# Reading a Designed Interface on a DUF3368 Protein

The target is a bacterial DUF3368 domain-containing protein, and the binder is a 76-residue minibinder.

Target sequence: MKVVSNSSPLIILYKCGRLDLLQQLFGVVLIPEAVQQEVVHNTKDRQQSEAISRCDFIQIHPTPAQSFTFSHRIDRGEAEAILLSTLLKADYLLLDDKRAQK

Starting binder sequence: MLEEFRRRAKEALRELRRNPSEESADAAVLAYFRFMIAEAERYRLPGGIPVIQFPRADRKLYDEFLDAILEFRRRQ

The predicted pose of the binder on its target:
Amino acid sequence: MKVVSNSSPLIILYKCGRLDLLQQLFGVVLIPEAVQQEVVHNTKDRQQSEAISRCDFIQIHPTPAQSFTFSHRIDRGEAEAILLSTLLKADYLLLDDKRAQK
Amino acid sequence: MLEEFRRRAKEALRELRRNPSEESADAAVLAYFRFMIAEAERYRLPGGIPVIQFPRADRKLYDEFLDAILEFRRRQ
Repeated sequence: MKVVSNSSPLIILYKCGRLDLLQQLFGVVLIPEAVQQEVVHNTKDRQQSEAISRCDFIQIHPTPAQSFTFSHRIDRGEAEAILLSTLLKADYLLLDDKRAQK
Repeated sequence: MLEEFRRRAKEALRELRRNPSEESADAAVLAYFRFMIAEAERYRLPGGIPVIQFPRADRKLYDEFLDAILEFRRRQ
């Protein structure tokens, strides 16, 4: 099963103390580099950064959009998650509330 | 049916509030996620992947879920 996630699902489950449920429900969860930057590197919450980094079942997948994303000025994390889910033919895509409409 | 998953999520949240424990908290989180998975399967986007959104259209159930889990964590 292939599951791709944006940032909010990771943050919500971290706050619930239940990041492990991602592994129980989905096995492996893939995130694009932009999502890793947001939830691991660019957060002020050091515990969040450590907790997510320790999850072996959360894997960073490189995005080929590096060459082709300059024409759009949208949320990079969401854009890369949508692209990655399409390219990998993901079974589920986990997104934030506002931006999932196609 | 989706309403069965919704009812089960509501029951699990009520049980967490009544009998707080790691077991009831785990069950509540799992029941809520199963409801969201069932909703995503029903509301597939055209030509698209099932999308699990936070929060979904049922904002009231989402708020109740968060309130219950955050209250449990504050007591731990």

The structures and every effect below are computed, not measured: each effect comes from comparing interface scores given by a structure prediction model.

## The loop and helix 2 near F26 and Y92

The binder's I49 sits in the loop between helices 2 and 3, where it packs against the target's S85 and Y92. What happens with the replacement I49T, which swaps a greasy side chain for a smaller one with a hydroxyl?

Predicted affinity stays about level, so the parent is unchanged. T49 hydrogen-bonds to the backbone of the target's A90 and packs against A90, Y92 and L93, while the binder's F65 loses its contact with C16. The new polar contact probably offsets what is lost.

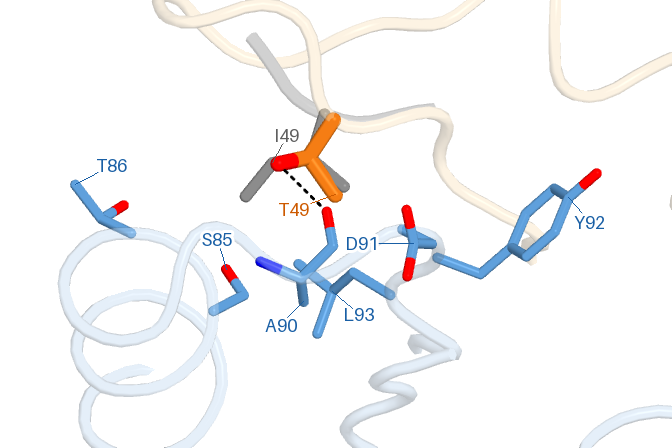
I49T in close-up, with the old side chain gray, the new one orange, and target residues including S85, A90, Y92 and L93 blue. The close-ups each come from a single predicted structure, whose polar contacts are dashed; only those that persist from model to model count as bonds in the text.

On helix 2, the binder's I37 rests against the target's F26. How does I37F, which brings a larger, aromatic side chain to the same spot, compare with the parent?

The variant underperforms the parent in silico and is not carried forward. The model no longer places the complex with confidence, so its contacts can't be read. Perhaps the bulkier ring is hard to fit here.

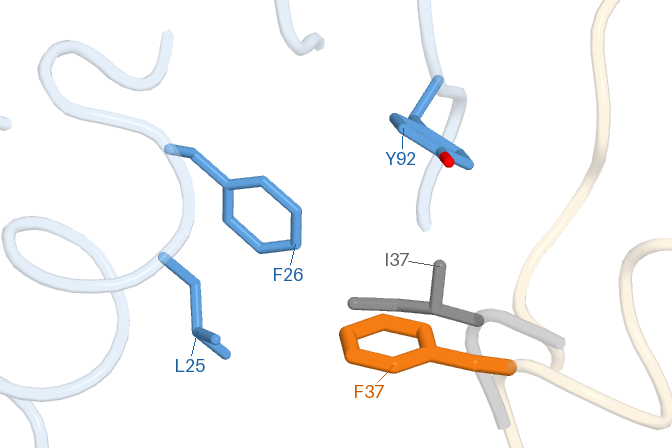
I37F in close-up, with target residues L25, F26 and Y92.

Back in the loop, the binder's I52 packs on the target's F26, Y92 and L94, and its backbone pairs with the backbones of L93 and L95. What does I52L do, keeping the size and greasiness but changing the shape?

It ranks level with the parent, which stays in place. L52 keeps both backbone pairings and its packing on Y92 and L94, but gives up F26. A similar nonpolar side chain seems to serve nearly as well.

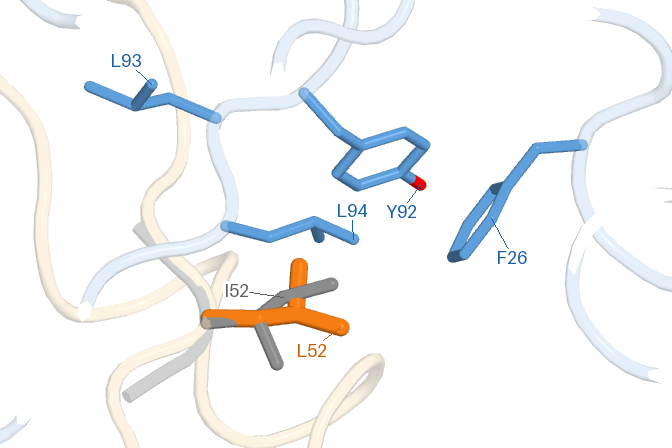
I52L in close-up, with target residues F26, Y92, L93 and L94.

## Helix 3 against C16

The binder's I69, on helix 3, packs against the target's C16. What follows from I69V, which trims the side chain by one carbon?

Predicted binding is stronger, and this variant becomes the new parent. V69 still packs on C16. Elsewhere, D26 loses its salt bridge with the target's R18, and E41 loses its hydrogen bond to Y92. Those contacts don't explain the gain; a slightly smaller side chain may simply fit better against C16.

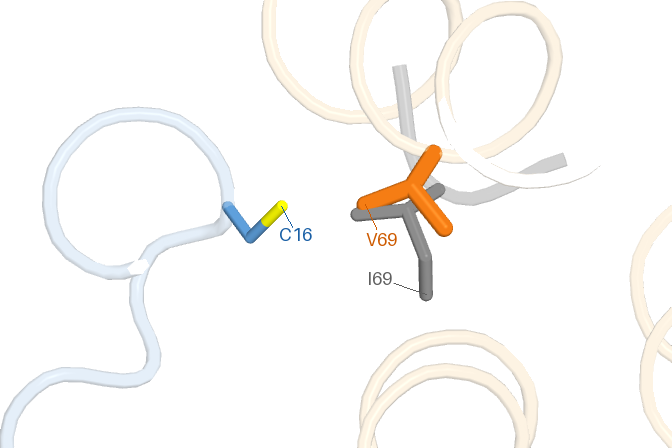
I69V in close-up, with target residue C16.

One turn earlier on the same helix, the binder's F65 also packs on C16. Does F65Y, which keeps the ring and adds a hydroxyl, change the picture?

Predicted binding is far weaker, and the parent stands. No reliable placement of the complex emerges, so the new contacts are unknown. The added polar group is probably unwelcome in a greasy contact.

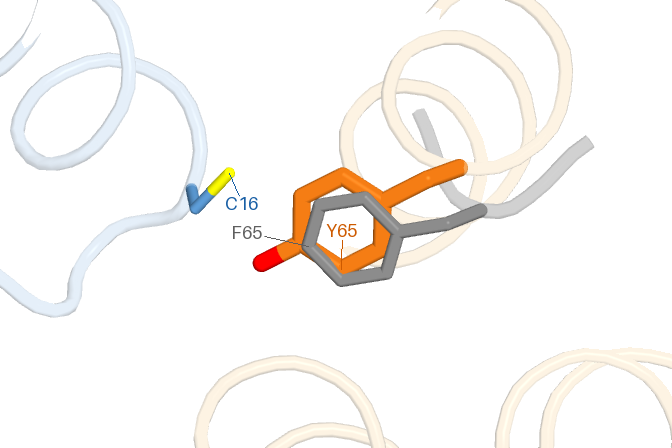
F65Y in close-up, with target residue C16.

## From the loop at D97 to the far end of helix 3

The binder's Q53, in the loop, packs on the target's L95 and D97. What is the effect of Q53K, which puts a positive charge near an acidic residue?

The variant ranks lower than the parent and is dropped. K53 only grazes L95 and no longer reaches D97. R59 does gain a hydrogen bond to the backbone of the target's A100, along with packing there. The likeliest cost is the lost packing at position 53, which the added charge doesn't repay.

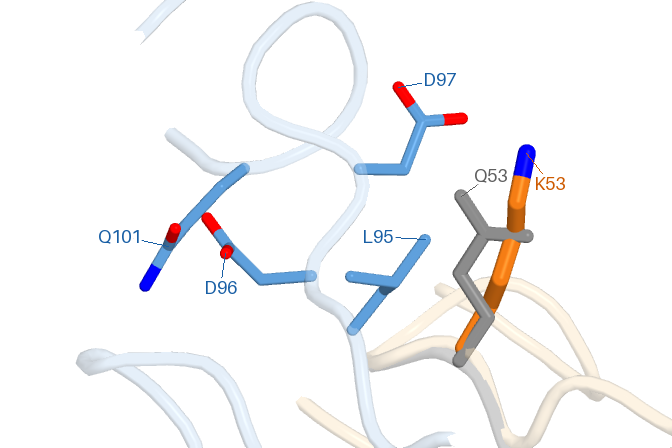
Q53K in close-up, with target residues L95, D96, D97 and Q101.

Near the end of helix 3, the binder's R73 uses its side chain to hydrogen-bond to the backbone of the target's C16, and it packs there too. What if R73L replaces it with a nonpolar side chain?

Predicted affinity decreases sharply, and the parent is kept. The model finds no trustworthy pose. Leucine's side chain can't form hydrogen bonds, which probably matters here.

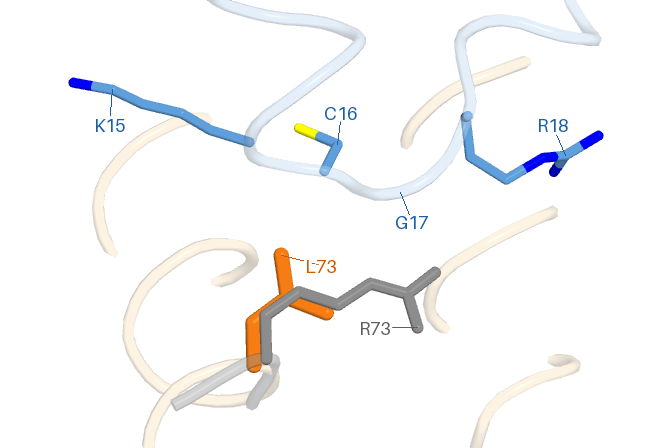
R73L in close-up, with target residues K15, C16, G17 and R18.

## The middle of the loop, and helix 2 beside Y92

I52 returns, still packed on the target's F26, Y92 and L94 and still paired through its backbone with L93 and L95. How does I52E, a negatively charged replacement, fare?

It falls far below the parent in silico, so nothing changes in the design. The predicted complex is too uncertain to read. A charge is likely costly among these largely nonpolar neighbors, whereas leucine, also nonpolar, held level.

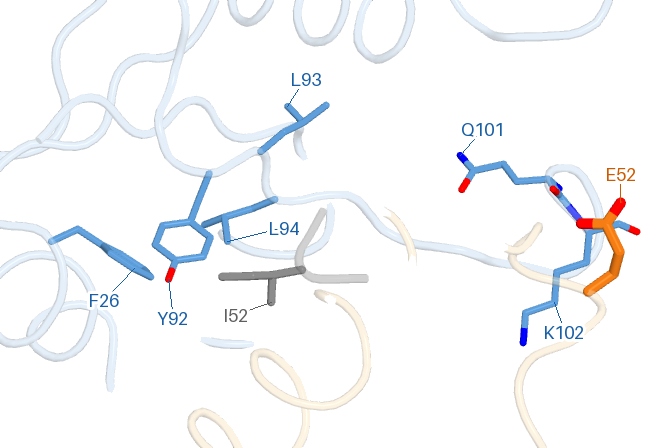
I52E in close-up, the variant laid onto the earlier design's pose, with target residues including F26, Y92, L93 and L94.

On helix 2, the binder's E41 now makes only slight contact with the target's Y92. What does E41V do, removing the charge and the capacity to hydrogen-bond?

The variant underperforms the parent, which remains. V41 has no lasting contact with the target, and the binder's F33 lets go of F26. Losing a polar group near the hydroxyl of Y92 may contribute, though the shift at F33 could matter as much.

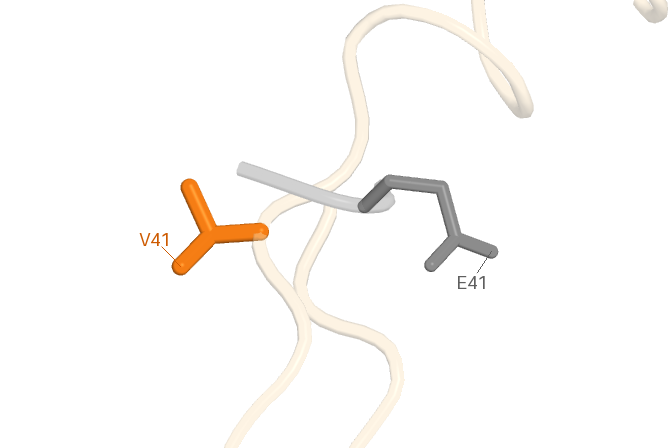
E41V in close-up, the old binder laid onto the new pose, with no target residue close enough to be drawn.

## Position 56 and the helix faces near C16 and R18

The binder's R56, in the loop, lightly brushes the target's D97. What comes of R56K, which preserves the positive charge on a different side chain?

There is no real change in rank, and the parent carries on. K56 has no steady contact with the target, while E41 regains its hydrogen bond to Y92. The side chain's slight touch on D97 probably counts for little.

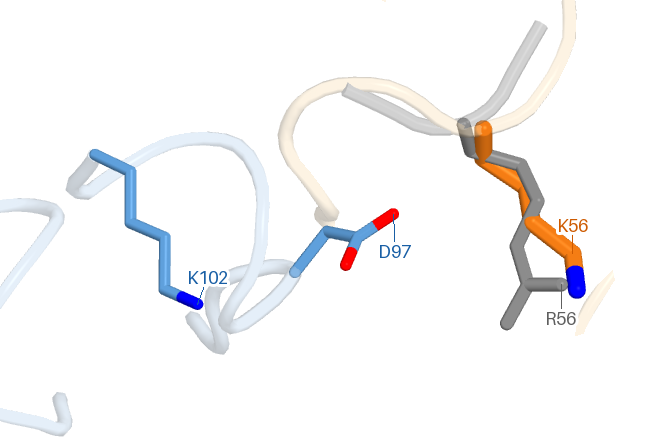
R56K in close-up, with target residues D97 and K102.

L66, on the binder's helix 3, has marginal contact with the target's I12 and C16. What does L66H, a polar ring in place of a greasy chain, bring?

Predicted binding is much weaker, and the variant goes no further. H66 settles on nothing in the target, even though D26 recovers its salt bridge with R18. The setting probably favors a nonpolar side chain.

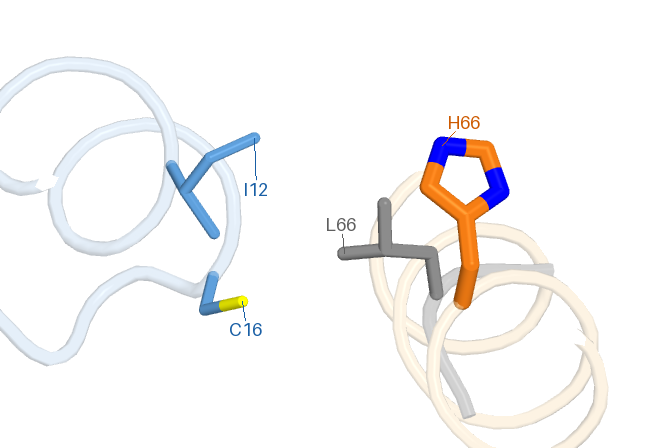
L66H in close-up, with target residues I12 and C16.

At the start of helix 2, the binder's D26 packs on the target's R18 and hydrogen-bonds to it through its backbone. What does D26Q change, given that it removes the negative charge?

It ranks below the parent, which is retained. Q26 keeps both the packing and the backbone hydrogen bond, and E41 gains a bond to Y92, but L45 loses its packing on L93. The missing negative charge opposite R18 is a plausible reason.

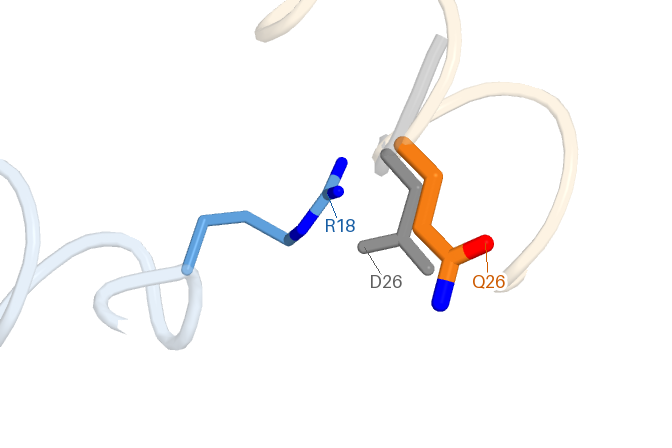
D26Q in close-up, with target residue R18.

## Helix 2 over the L25 and F26 patch

The binder's F33 packs on the target's L21, L25 and F26. How does F33M, a flexible nonpolar chain instead of a rigid ring, compare?

The variant outperforms the parent in silico and takes its place. M33 packs on L13, L25 and F26. Around it, V29 picks up L21, I37 picks up L25, and A40 touches Y92. Methionine's flexibility may let this face of the helix settle more closely.

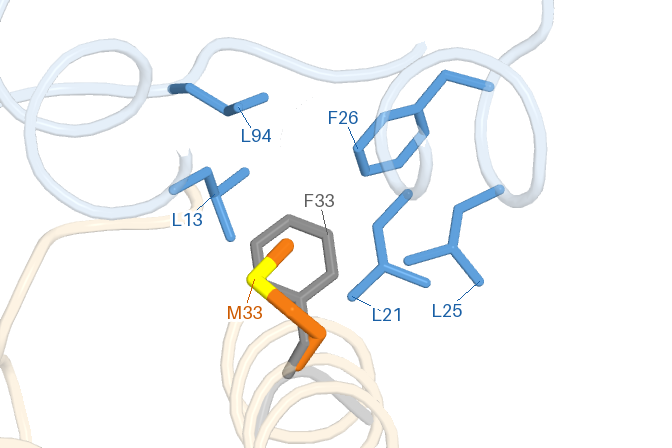
F33M in close-up, with target residues L13, L21, L25, F26 and L94.

## The loop and helix 3 around D97 and R99

The binder's P55 barely meets the target's D97. What does P55A do, exchanging a ring tied into the backbone for a small, simple side chain?

Predicted affinity increases by a large margin, and this variant is the new parent. A55 hydrogen-bonds to D97 through its backbone and packs on R99 and A100. Nearby, R56 also forms a backbone hydrogen bond to D97, R59 packs on R99, and F54 reaches L13. In exchange, F54 loses its backbone pairing with L95, I37 leaves L25, and A40 leaves Y92. Proline's ring limits backbone hydrogen bonding, so its removal probably helps.

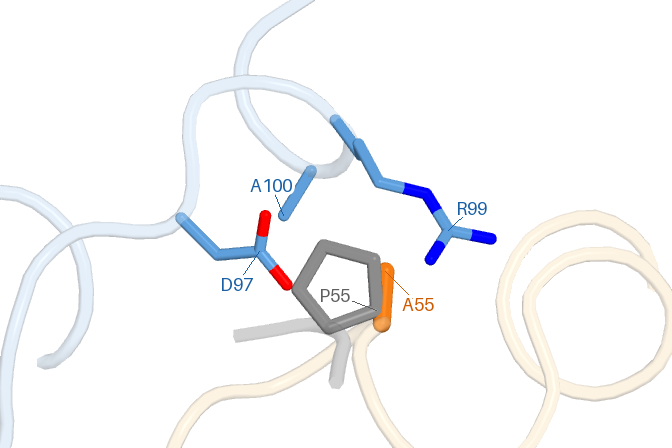
P55A in close-up, with target residues D97, R99 and A100.

The binder's R59, on helix 3, packs on the target's R99 and hydrogen-bonds to its backbone, despite the like charges of R99 and K102 nearby. What does R59K alter?

The two designs rank about equally, so the parent stays. K59 keeps the packing and the hydrogen bond, and R56 now packs on R99. Either long, positively charged side chain seems able to do this job.

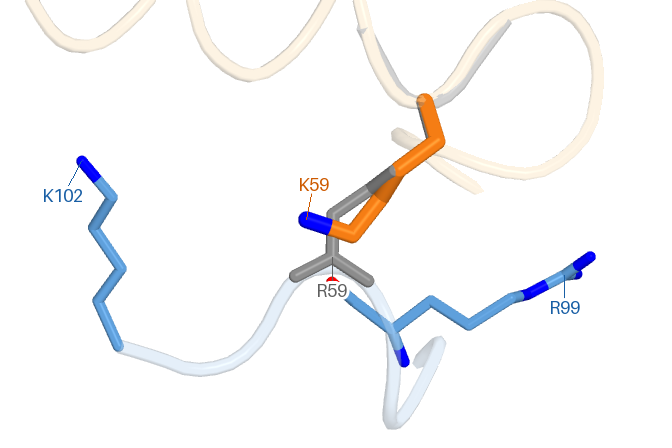
R59K in close-up, with target residues R99 and K102.

Position 55 comes up again, with A55 now bonded to D97 through its backbone and packed on R99 and A100. What happens when A55L enlarges the side chain?

Predicted binding is weaker than the parent's, and A55 is kept. L55 holds no stable contact. R56 loses its backbone bond to D97, F54 leaves L13, and Y62 loses its hydrogen bond to the backbone of A100. The larger side chain is probably too big for this spot.

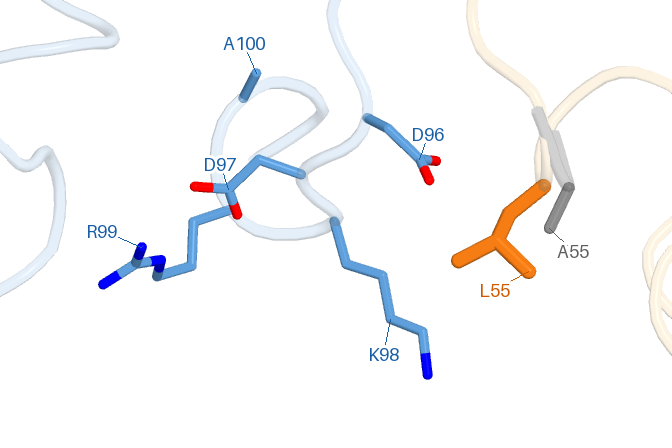
A55L in close-up, with target residues including D97, R99 and A100.

Next door, the binder's R56 bonds to the target's D97 through its backbone. What does R56Y, an uncharged aromatic replacement, do?

The variant ranks lower, leaving the parent in place. Y56 keeps that backbone bond, but A55 loses its own bond to D97 and its packing on R99, and R59 moves away from R99. The cost may therefore come through the neighbors.

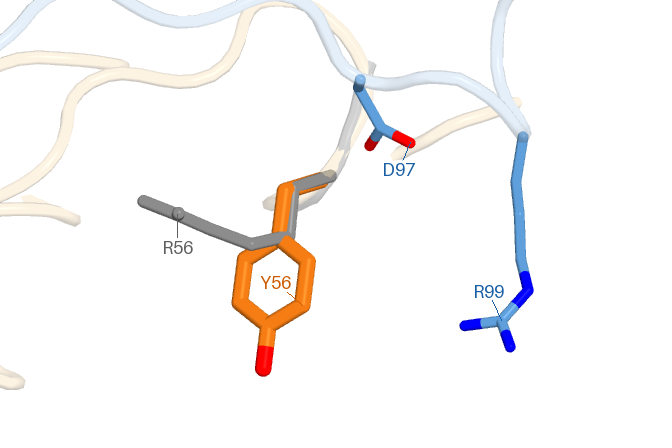
R56Y in close-up, with target residues D97 and R99.

The binder's L45, where helix 2 gives way to the loop, packs on the target's L93. Does L45M, another nonpolar side chain, matter?

Its predicted affinity is essentially that of the parent, which is kept. M45 has no steady contact, and Y62 loses its bond to the backbone of A100, while E41 now packs on Y92. The contact with L93 appears to contribute little.

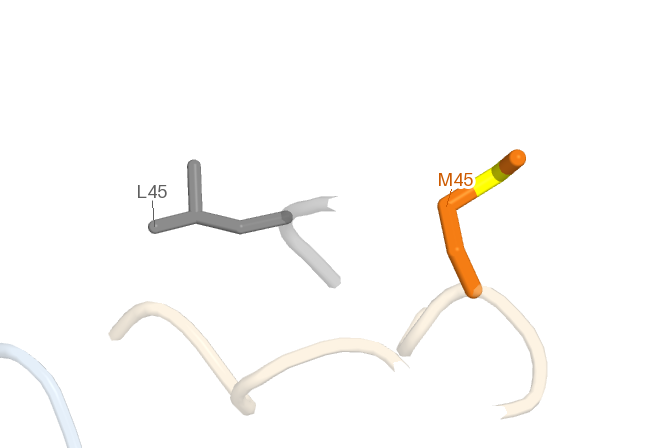
L45M in close-up, the old binder laid onto the new pose, with no target residue close enough to be drawn.

## The final design

The best design carries I69V, F33M and P55A. It ranks far above the starting binder in silico, and its interface is predicted with confidence.

Final binder sequence: MLEEFRRRAKEALRELRRNPSEESADAAVLAYMRFMIAEAERYRLPGGIPVIQFARADRKLYDEFLDAVLEFRRRQ

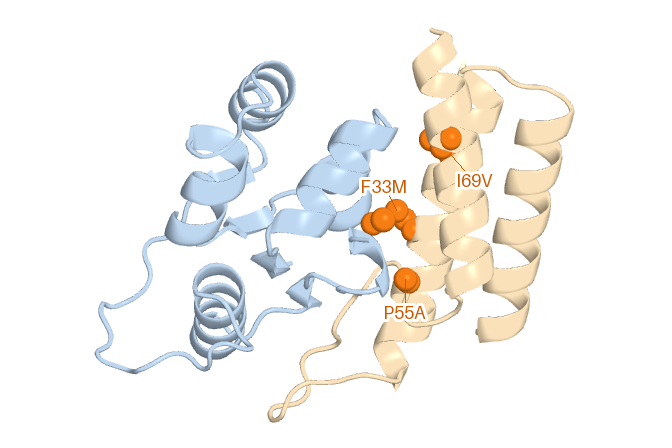
The whole final complex, with the target pale blue, the binder pale orange, and the side chains that differ from the start as orange spheres.

## What this target wants from a binder

The predictions favor a loop that lies along the target's strand, with I52 pairing backbone to backbone with L93 and L95. Its side chain should be nonpolar: isoleucine and leucine rank alike, and glutamate far lower. Beside it, Q53 is preferred to lysine, while position 49 accepts isoleucine or threonine.

Around D97 and R99, small is best at position 55, where alanine ranks above both proline and leucine. Position 56 tolerates lysine, at least in an earlier parent, but not tyrosine. Position 59 works with either arginine or lysine.

On helix 2, the greasy patch at L25 and F26 favors methionine over phenylalanine at 33, and isoleucine over phenylalanine at 37. Acidic residues are favored at 26, near R18, and at 41, near Y92, though shifts elsewhere blur both lessons. Position 45 accepts leucine or methionine.

On helix 3, the surface around C16 favors F65, L66 and V69, along with R73, whose side chain bonds to C16's backbone. The changes to avoid are added polarity at 65 or 66 and the loss of hydrogen bonding at 73. Each of these preferences is a prediction, and most rest on a single replacement.